# Designing a minibinder for a Stenotrophomonas response regulator

This site on a Stenotrophomonas two-component system response regulator poses a mixed chemical problem. Greasy and acidic side chains share a helix, beside a loop offering positive charges and exposed backbone. Every structure and outcome here is a computational prediction rather than a measurement.

Target: MSTPIRVLLVEDQEDLRELLADVIQGAGAEVRTAETANAAMALLREGYRCDVLFSDIHMPGTLSGADLASYVQRTLPEATVILASGHPRFQLAPLPAGTLFLQKPFRLNQFMELIQPRA

Starting 92-residue minibinder: QLISEAELFDPNSDVFFVFEGPEPGEVLYFDPATGLAVLIEPNDVIIGPPEDWPKAEFLAFVARSRPRRVRRPERGFLEVTRDAIREFLARR

In silico complex, binder last:
Amino acid sequence: MSTPIRVLLVEDQEDLRELLADVIQGAGAEVRTAETANAAMALLREGYRCDVLFSDIHMPGTLSGADLASYVQRTLPEATVILASGHPRFQLAPLPAGTLFLQKPFRLNQFMELIQPRA
Amino acid sequence: QLISEAELFDPNSDVFFVFEGPEPGEVLYFDPATGLAVLIEPNDVIIGPPEDWPKAEFLAFVARSRPRRVRRPERGFLEVTRDAIREFLARR
């Protein structure tokens, strides 16, 4: 029996956060949520380990999703990091190397492909 | 019934909207209180707030659709959209 993948979902809008959490759980994954990058960082520093980080880039607080991505890539090099934004990629500052990008609004089929493990 | 922009974007609204789109199987759920939209299509779901959606395309879809108002005490936006997404996923 394999353990389910663990997803850290960082999204400040409550309904979107809960909808995506429900989708992740329905796909057989474990999900932990955070409302801000600061809250997510605190979870990671306290020892939470994730296989996937999915985060907005811009949220209230002092940290960004890019800060989370850099931390996770350094401390959890096997983890998949997905950053989301309403802005197209070319309008953003360079993202940390190796991150995946999802432009909002996004397609659920693409979201589900990104959060699932590679075959 | 037509919906004005003032009503559509009223963050204090006690309703959310369901728009049956012009194409079969298209349904847009929109909550003015949060700004979250969920578009069900025959083959996918598009999720995101209207601020992330090009506004002209959002308004054009709304204008071509058949609107309904749903009063929150009867059913919540999260409950309705969760059920719609689960139904979409079940028929794939």

The binder's strand 4 pairs with the backbone of target F106 and L108, while its helix 3 lies across target L19 and D22. All mutations are in the binder, and each trial builds on the best design so far, the baseline.

## Trial 1

With T34N, D44Q, I85F and R92L, predicted binding drops sharply. D44 forms a salt bridge with target R107 and hydrogen-bonds to N109 and the L108 and N109 backbone; neutral Q44 reaches only R107. That loss plausibly outweighs N34's new hydrogen bonds to target Q13 and D15.

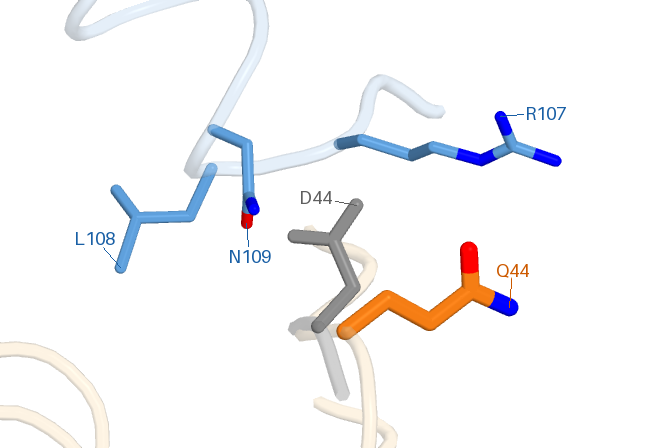
D44Q beside target R107, L108 and N109, with the old side chain gray, the new one orange and target residues blue. Dashes in these pictures mark polar contacts in a single prediction; a bond that most other predictions lack is treated as absent in the text.

## Trial 2

Given I3V, N43D, D52S and T81A, the binder is predicted to bind more tightly. The contacts hardly explain it: V3 is off the interface, D43 and A81 keep their predecessors' partners, and loop residue S52 retains target K104 but loses G86. All four mutations enter the baseline.

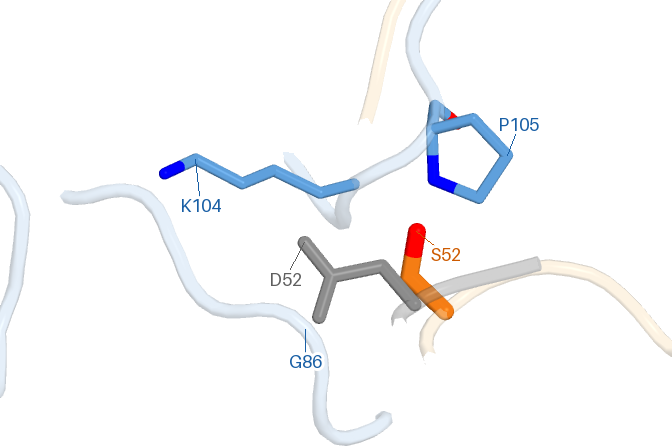
D52S near target G86, K104 and P105.

## Trial 3

S52Y, F77W and L78M make the modelled binder much less sticky. Y52 regains target G86, and W77 still only grazes D15. On helix 3, M78 loses target E18 and A81 leaves L19, suggesting a poorer helix fit.

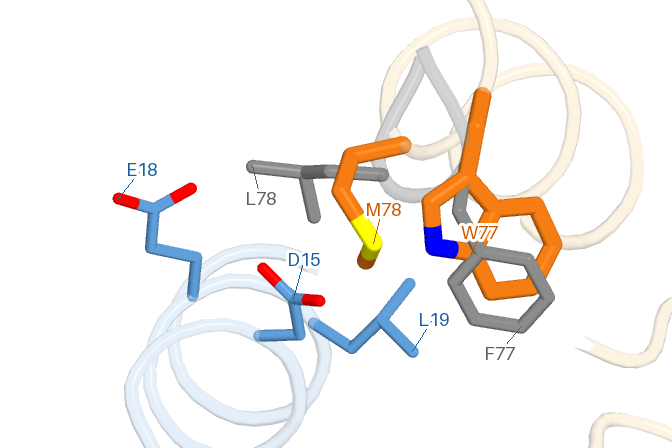
L78M and F77W near target D15, E18 and L19.

## Trial 4

The mutations are L36F, F77M and A81G, and the prediction is weaker binding. F36, on strand 3, keeps target D15 and L16, but G81 nearly loses L19. Glycine removes a packing methyl and tends to destabilize helices, either of which could contribute.

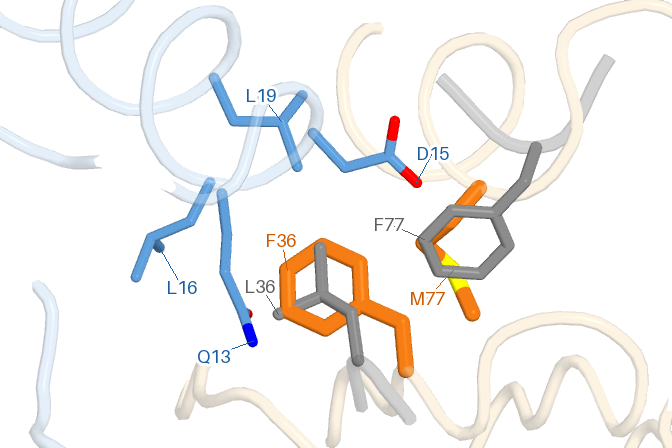
L36F and F77M near target Q13, D15, L16 and L19.

## Trial 5

Try V45E, I46Y and R82L, and computed binding falls steeply. No reliable bound arrangement emerges, so the new contacts are unknown. Baseline V45 rests against target L108, and a carboxylate there is probably costly.

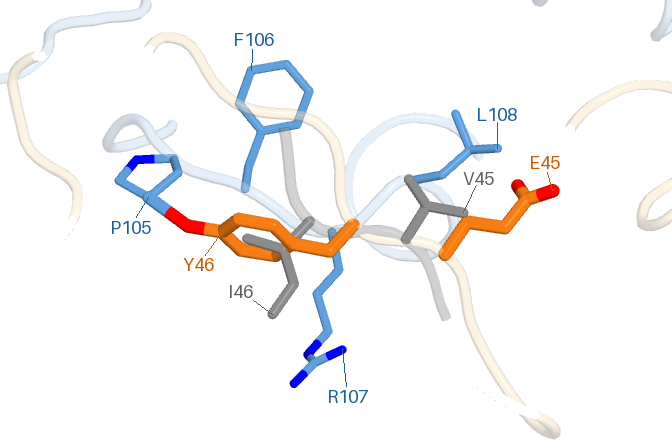
V45E and I46Y alongside target P105, F106, R107 and L108.

## Trial 6

Carrying D44A, I47W and F77R, the binder is expected to bind far more loosely. The model cannot place it with confidence. Alanine cannot make D44's polar contacts, and tryptophan might crowd the backbone pairing between position 47 and target F106.

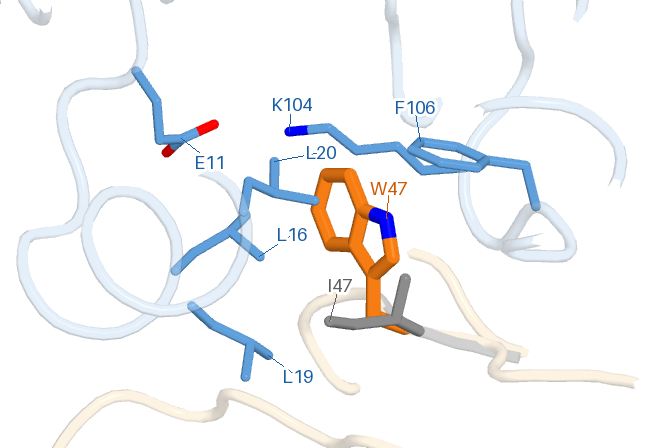
I47W amid target L16, L19, L20 and F106.

## Trial 7

D44V, R86H and L89Y leave the binder far less sticky in the model. V44 touches target R107 but loses the salt bridge and hydrogen bonds, H86 drops the salt bridge to D22, and Y89 gives up close packing against L108 and M112. Any of these could matter.

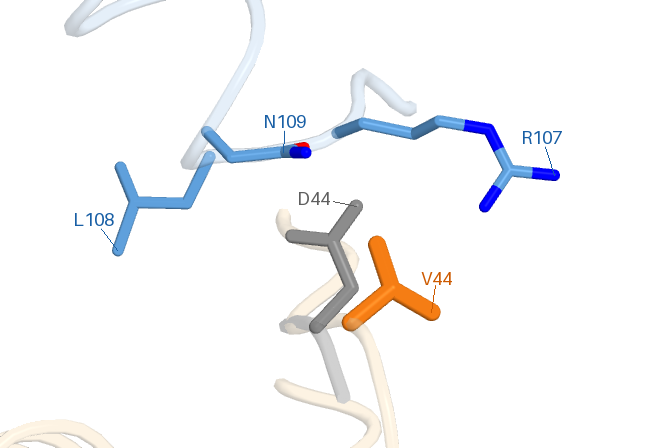
D44V beside target R107, L108 and N109.

## Trial 8

From L36R, V45M, S52I and L78K follows a large predicted loss. The complex is too uncertain to read. Both replaced leucines sit against the target helix, L36 at L16 and L78 at L19, where charged substitutes may fit poorly.

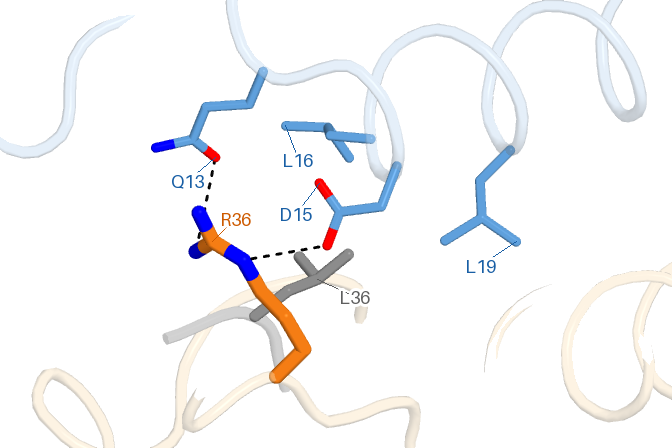
L36R near target Q13, D15, L16 and L19.

## Trial 9

With D43N, V45I and S52R, predicted binding holds steady. N43 keeps the backbone hydrogen bond to target N109, and R52 trades K104 for G86. I45, branched and nonpolar like valine, preserves both pairing and packing with target L108. The baseline stays.

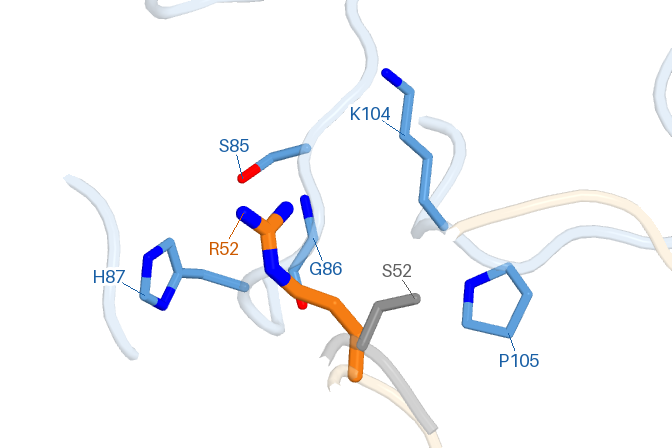
S52R near target G86, K104 and P105.

## Trial 10

Given L36F, V38H and E41A on strand 3, the binder is predicted to bind far more loosely. No trustworthy complex results. A41 cannot form E41's salt bridge with target R107, and H38 puts a polar ring near L19, but the cause remains unclear.

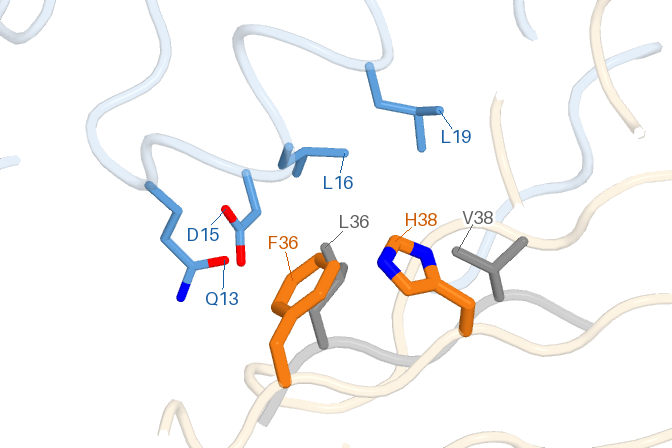
L36F and V38H near target D15, L16 and L19.

## Trial 11

L36V, E41L, I47L and L78F make the modelled binder about as sticky as before, so none is kept. L41 loses the salt bridge to target R107, V36 shifts to Q13, and F78 still covers L19. L47 keeps its backbone pairing and adds packing against target L16, F106 and L108, perhaps offsetting the losses.

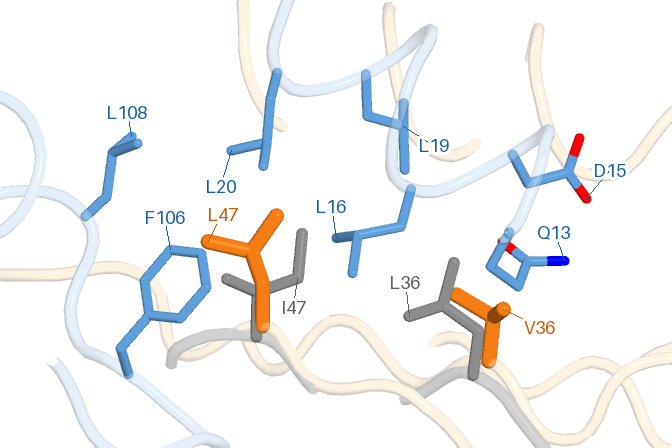
I47L and L36V near target Q13, L16, F106 and L108.

## Trial 12

The mutations are S52Y, A81Y and R86K, and computed binding weakens. Y52 adds target G86 and Y81 still meets L19. K86 stays positive yet loses target D22, possibly for lack of arginine's reach, although binder R82 picks up that salt bridge.

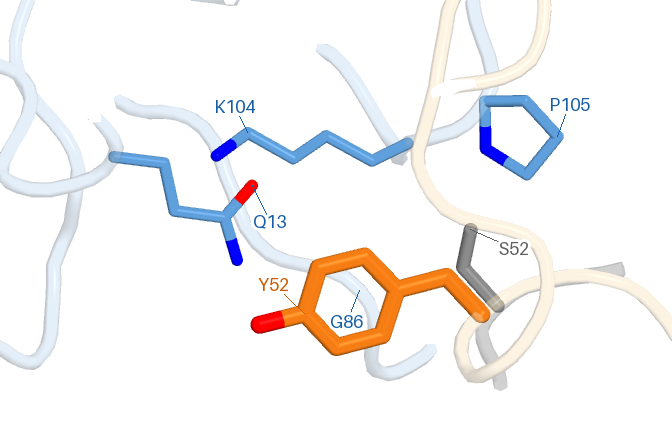
S52Y near target G86, K104 and P105.

## Trial 13

Try W53F, A81T and E87D, and predicted binding barely moves. Loop residue F53 still lies against target P105, suggesting a smaller aromatic ring suffices. T81 keeps target L19, and position 87 remains off the interface. Nothing carries forward.

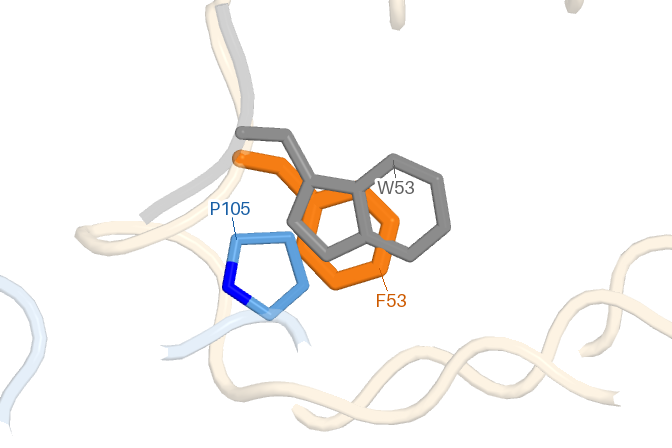
W53F beside target P105.

## Trial 14

Carrying G48F, I85M and F88D, the binder is expected to bind more loosely. F48 gains target P105 and M85 adds L108, but D88 loses a faint contact with N109. Binder I46 also leaves P105, and D44 loses its hydrogen bond to the L108 backbone, so strand 4 may be displaced.

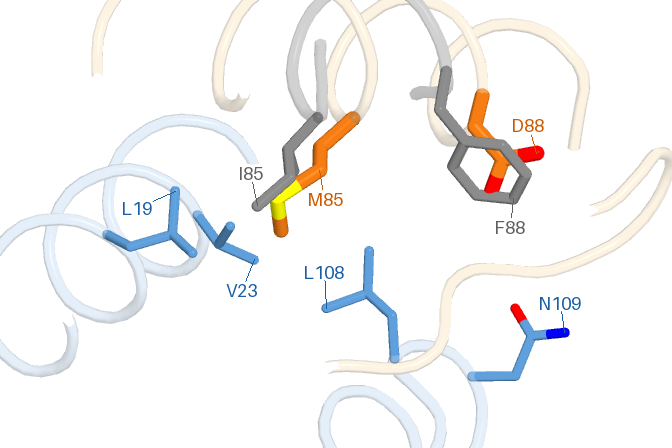
I85M and F88D near target L19, V23, L108 and N109.

## Trial 15

D44E, I46M, S52M and R82W render the binder much less sticky in the prediction. E44 retains aspartate's contacts, M46 adds target F106, and M52 trades K104 for G86. The trouble may lie on helix 3: bulky W82 spreads onto target L19 and V23, while L78 and A81 lose L19 and R86 loses D22.

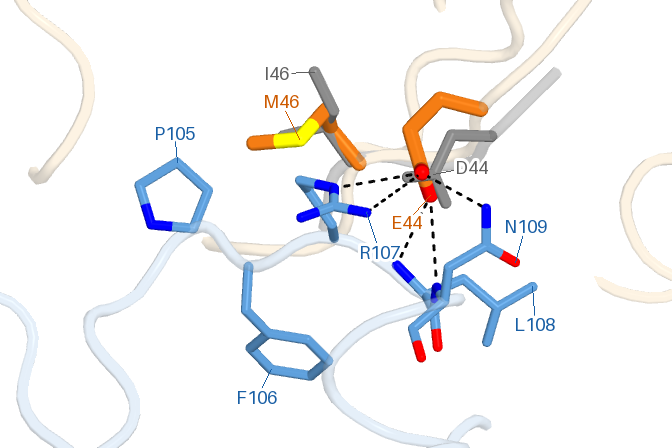
D44E and I46M alongside target P105, F106, R107, L108 and N109.

## Trial 16

From L36M, D44L, I85F and R92F follows a severe drop in predicted binding. The binder's placement is unreliable. Nonpolar L44 and F92 cannot replace the side-chain hydrogen bonds to target N109, which is one plausible explanation.

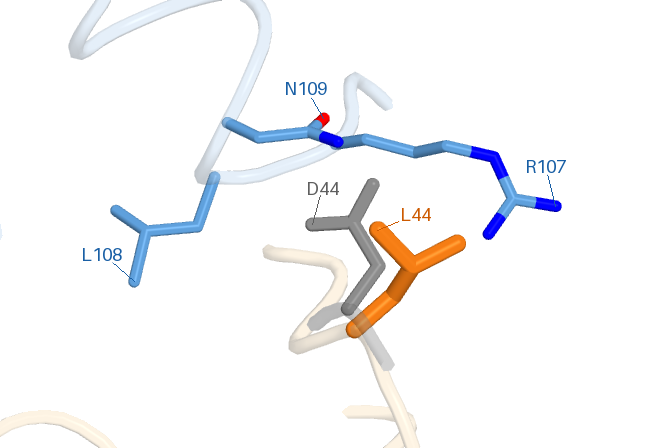
D44L beside target R107, L108 and N109.

## Trial 17

With P50I, R71P and F88W, predicted binding rises. Positions 50 and 71 make no lasting target contact. F88 only brushes target N109, whereas the larger W88 settles against N109 and M112; binder R92 also gains M112, and I47 gains L108. The indole's broader surface is the likeliest contributor, though it is not tested alone. All three mutations join the baseline.

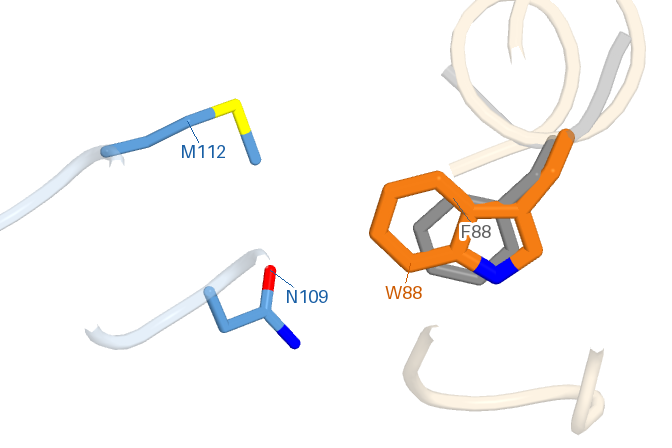
F88W beside target N109 and M112.

## Trial 18

Given L36I, F77I and R86Y, the binder is predicted to bind more loosely. I36 moves from target D15 and L16 to Q13, while I77 picks up D15. Y86 forfeits the D22 salt bridge and binder L89 leaves M112, losses that may outweigh W88's new hydrogen bond to N109.

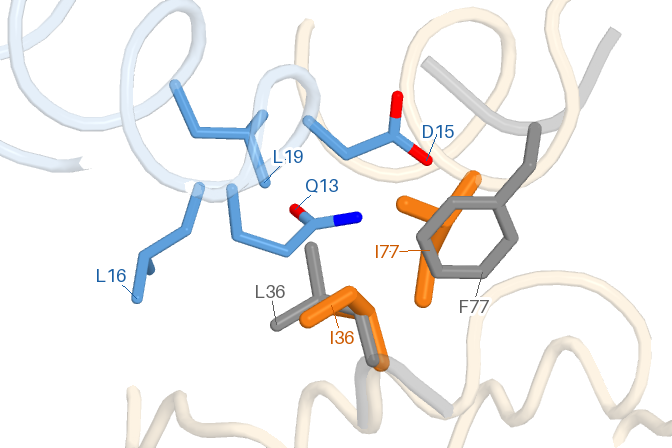
L36I and F77I near target Q13, D15, L16 and L19.

## The final design

The best design comes from trial 17 and carries I3V, N43D, P50I, D52S, R71P, T81A and F88W. Its interface is confidently modelled, and its predicted binding is far better than the start's.

Final sequence: QLVSEAELFDPNSDVFFVFEGPEPGEVLYFDPATGLAVLIEPDDVIIGPIESWPKAEFLAFVARSRPRRVPRPERGFLEVARDAIREWLARR

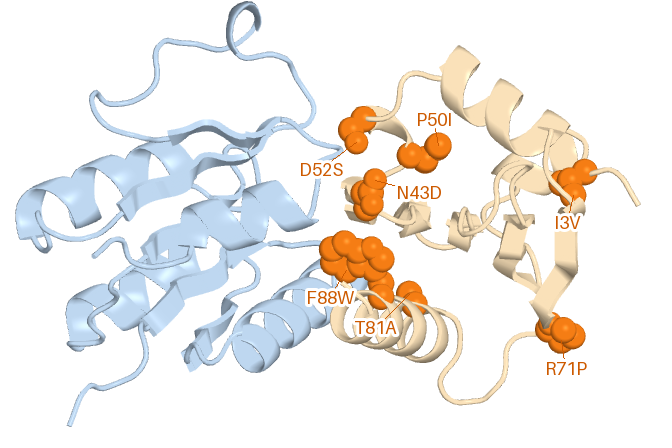
The final complex, with the target pale blue, the binder pale orange and side chains that differ from the start as orange spheres.

## What this target wants

Since mutations come in groups, these preferences are inferences. The predictions favor a strand paired with target F106 and L108, carrying branched nonpolar residues: valine or isoleucine at binder position 45, isoleucine at 46, and isoleucine or leucine at 47. They also favor D44, whose carboxylate serves target R107 and the L108 and N109 backbone together. Every trial replacing it fares far worse, although glutamate preserves its contacts.

On helix 3, the predictions favor nonpolar cover for target L19 from positions 78 and 85, with a small alanine or threonine at 81. Arginine at 86 suits target D22, while W88 and L89 cover M112. Position 53 accepts tryptophan or phenylalanine against target P105.

The models argue against neutralizing position 44, replacing R86, adding charge at 36, 45 or 78, and putting large rings at 36, 47, 81 or 82. Extra bulk appears most useful at position 88, at the edge of the interface.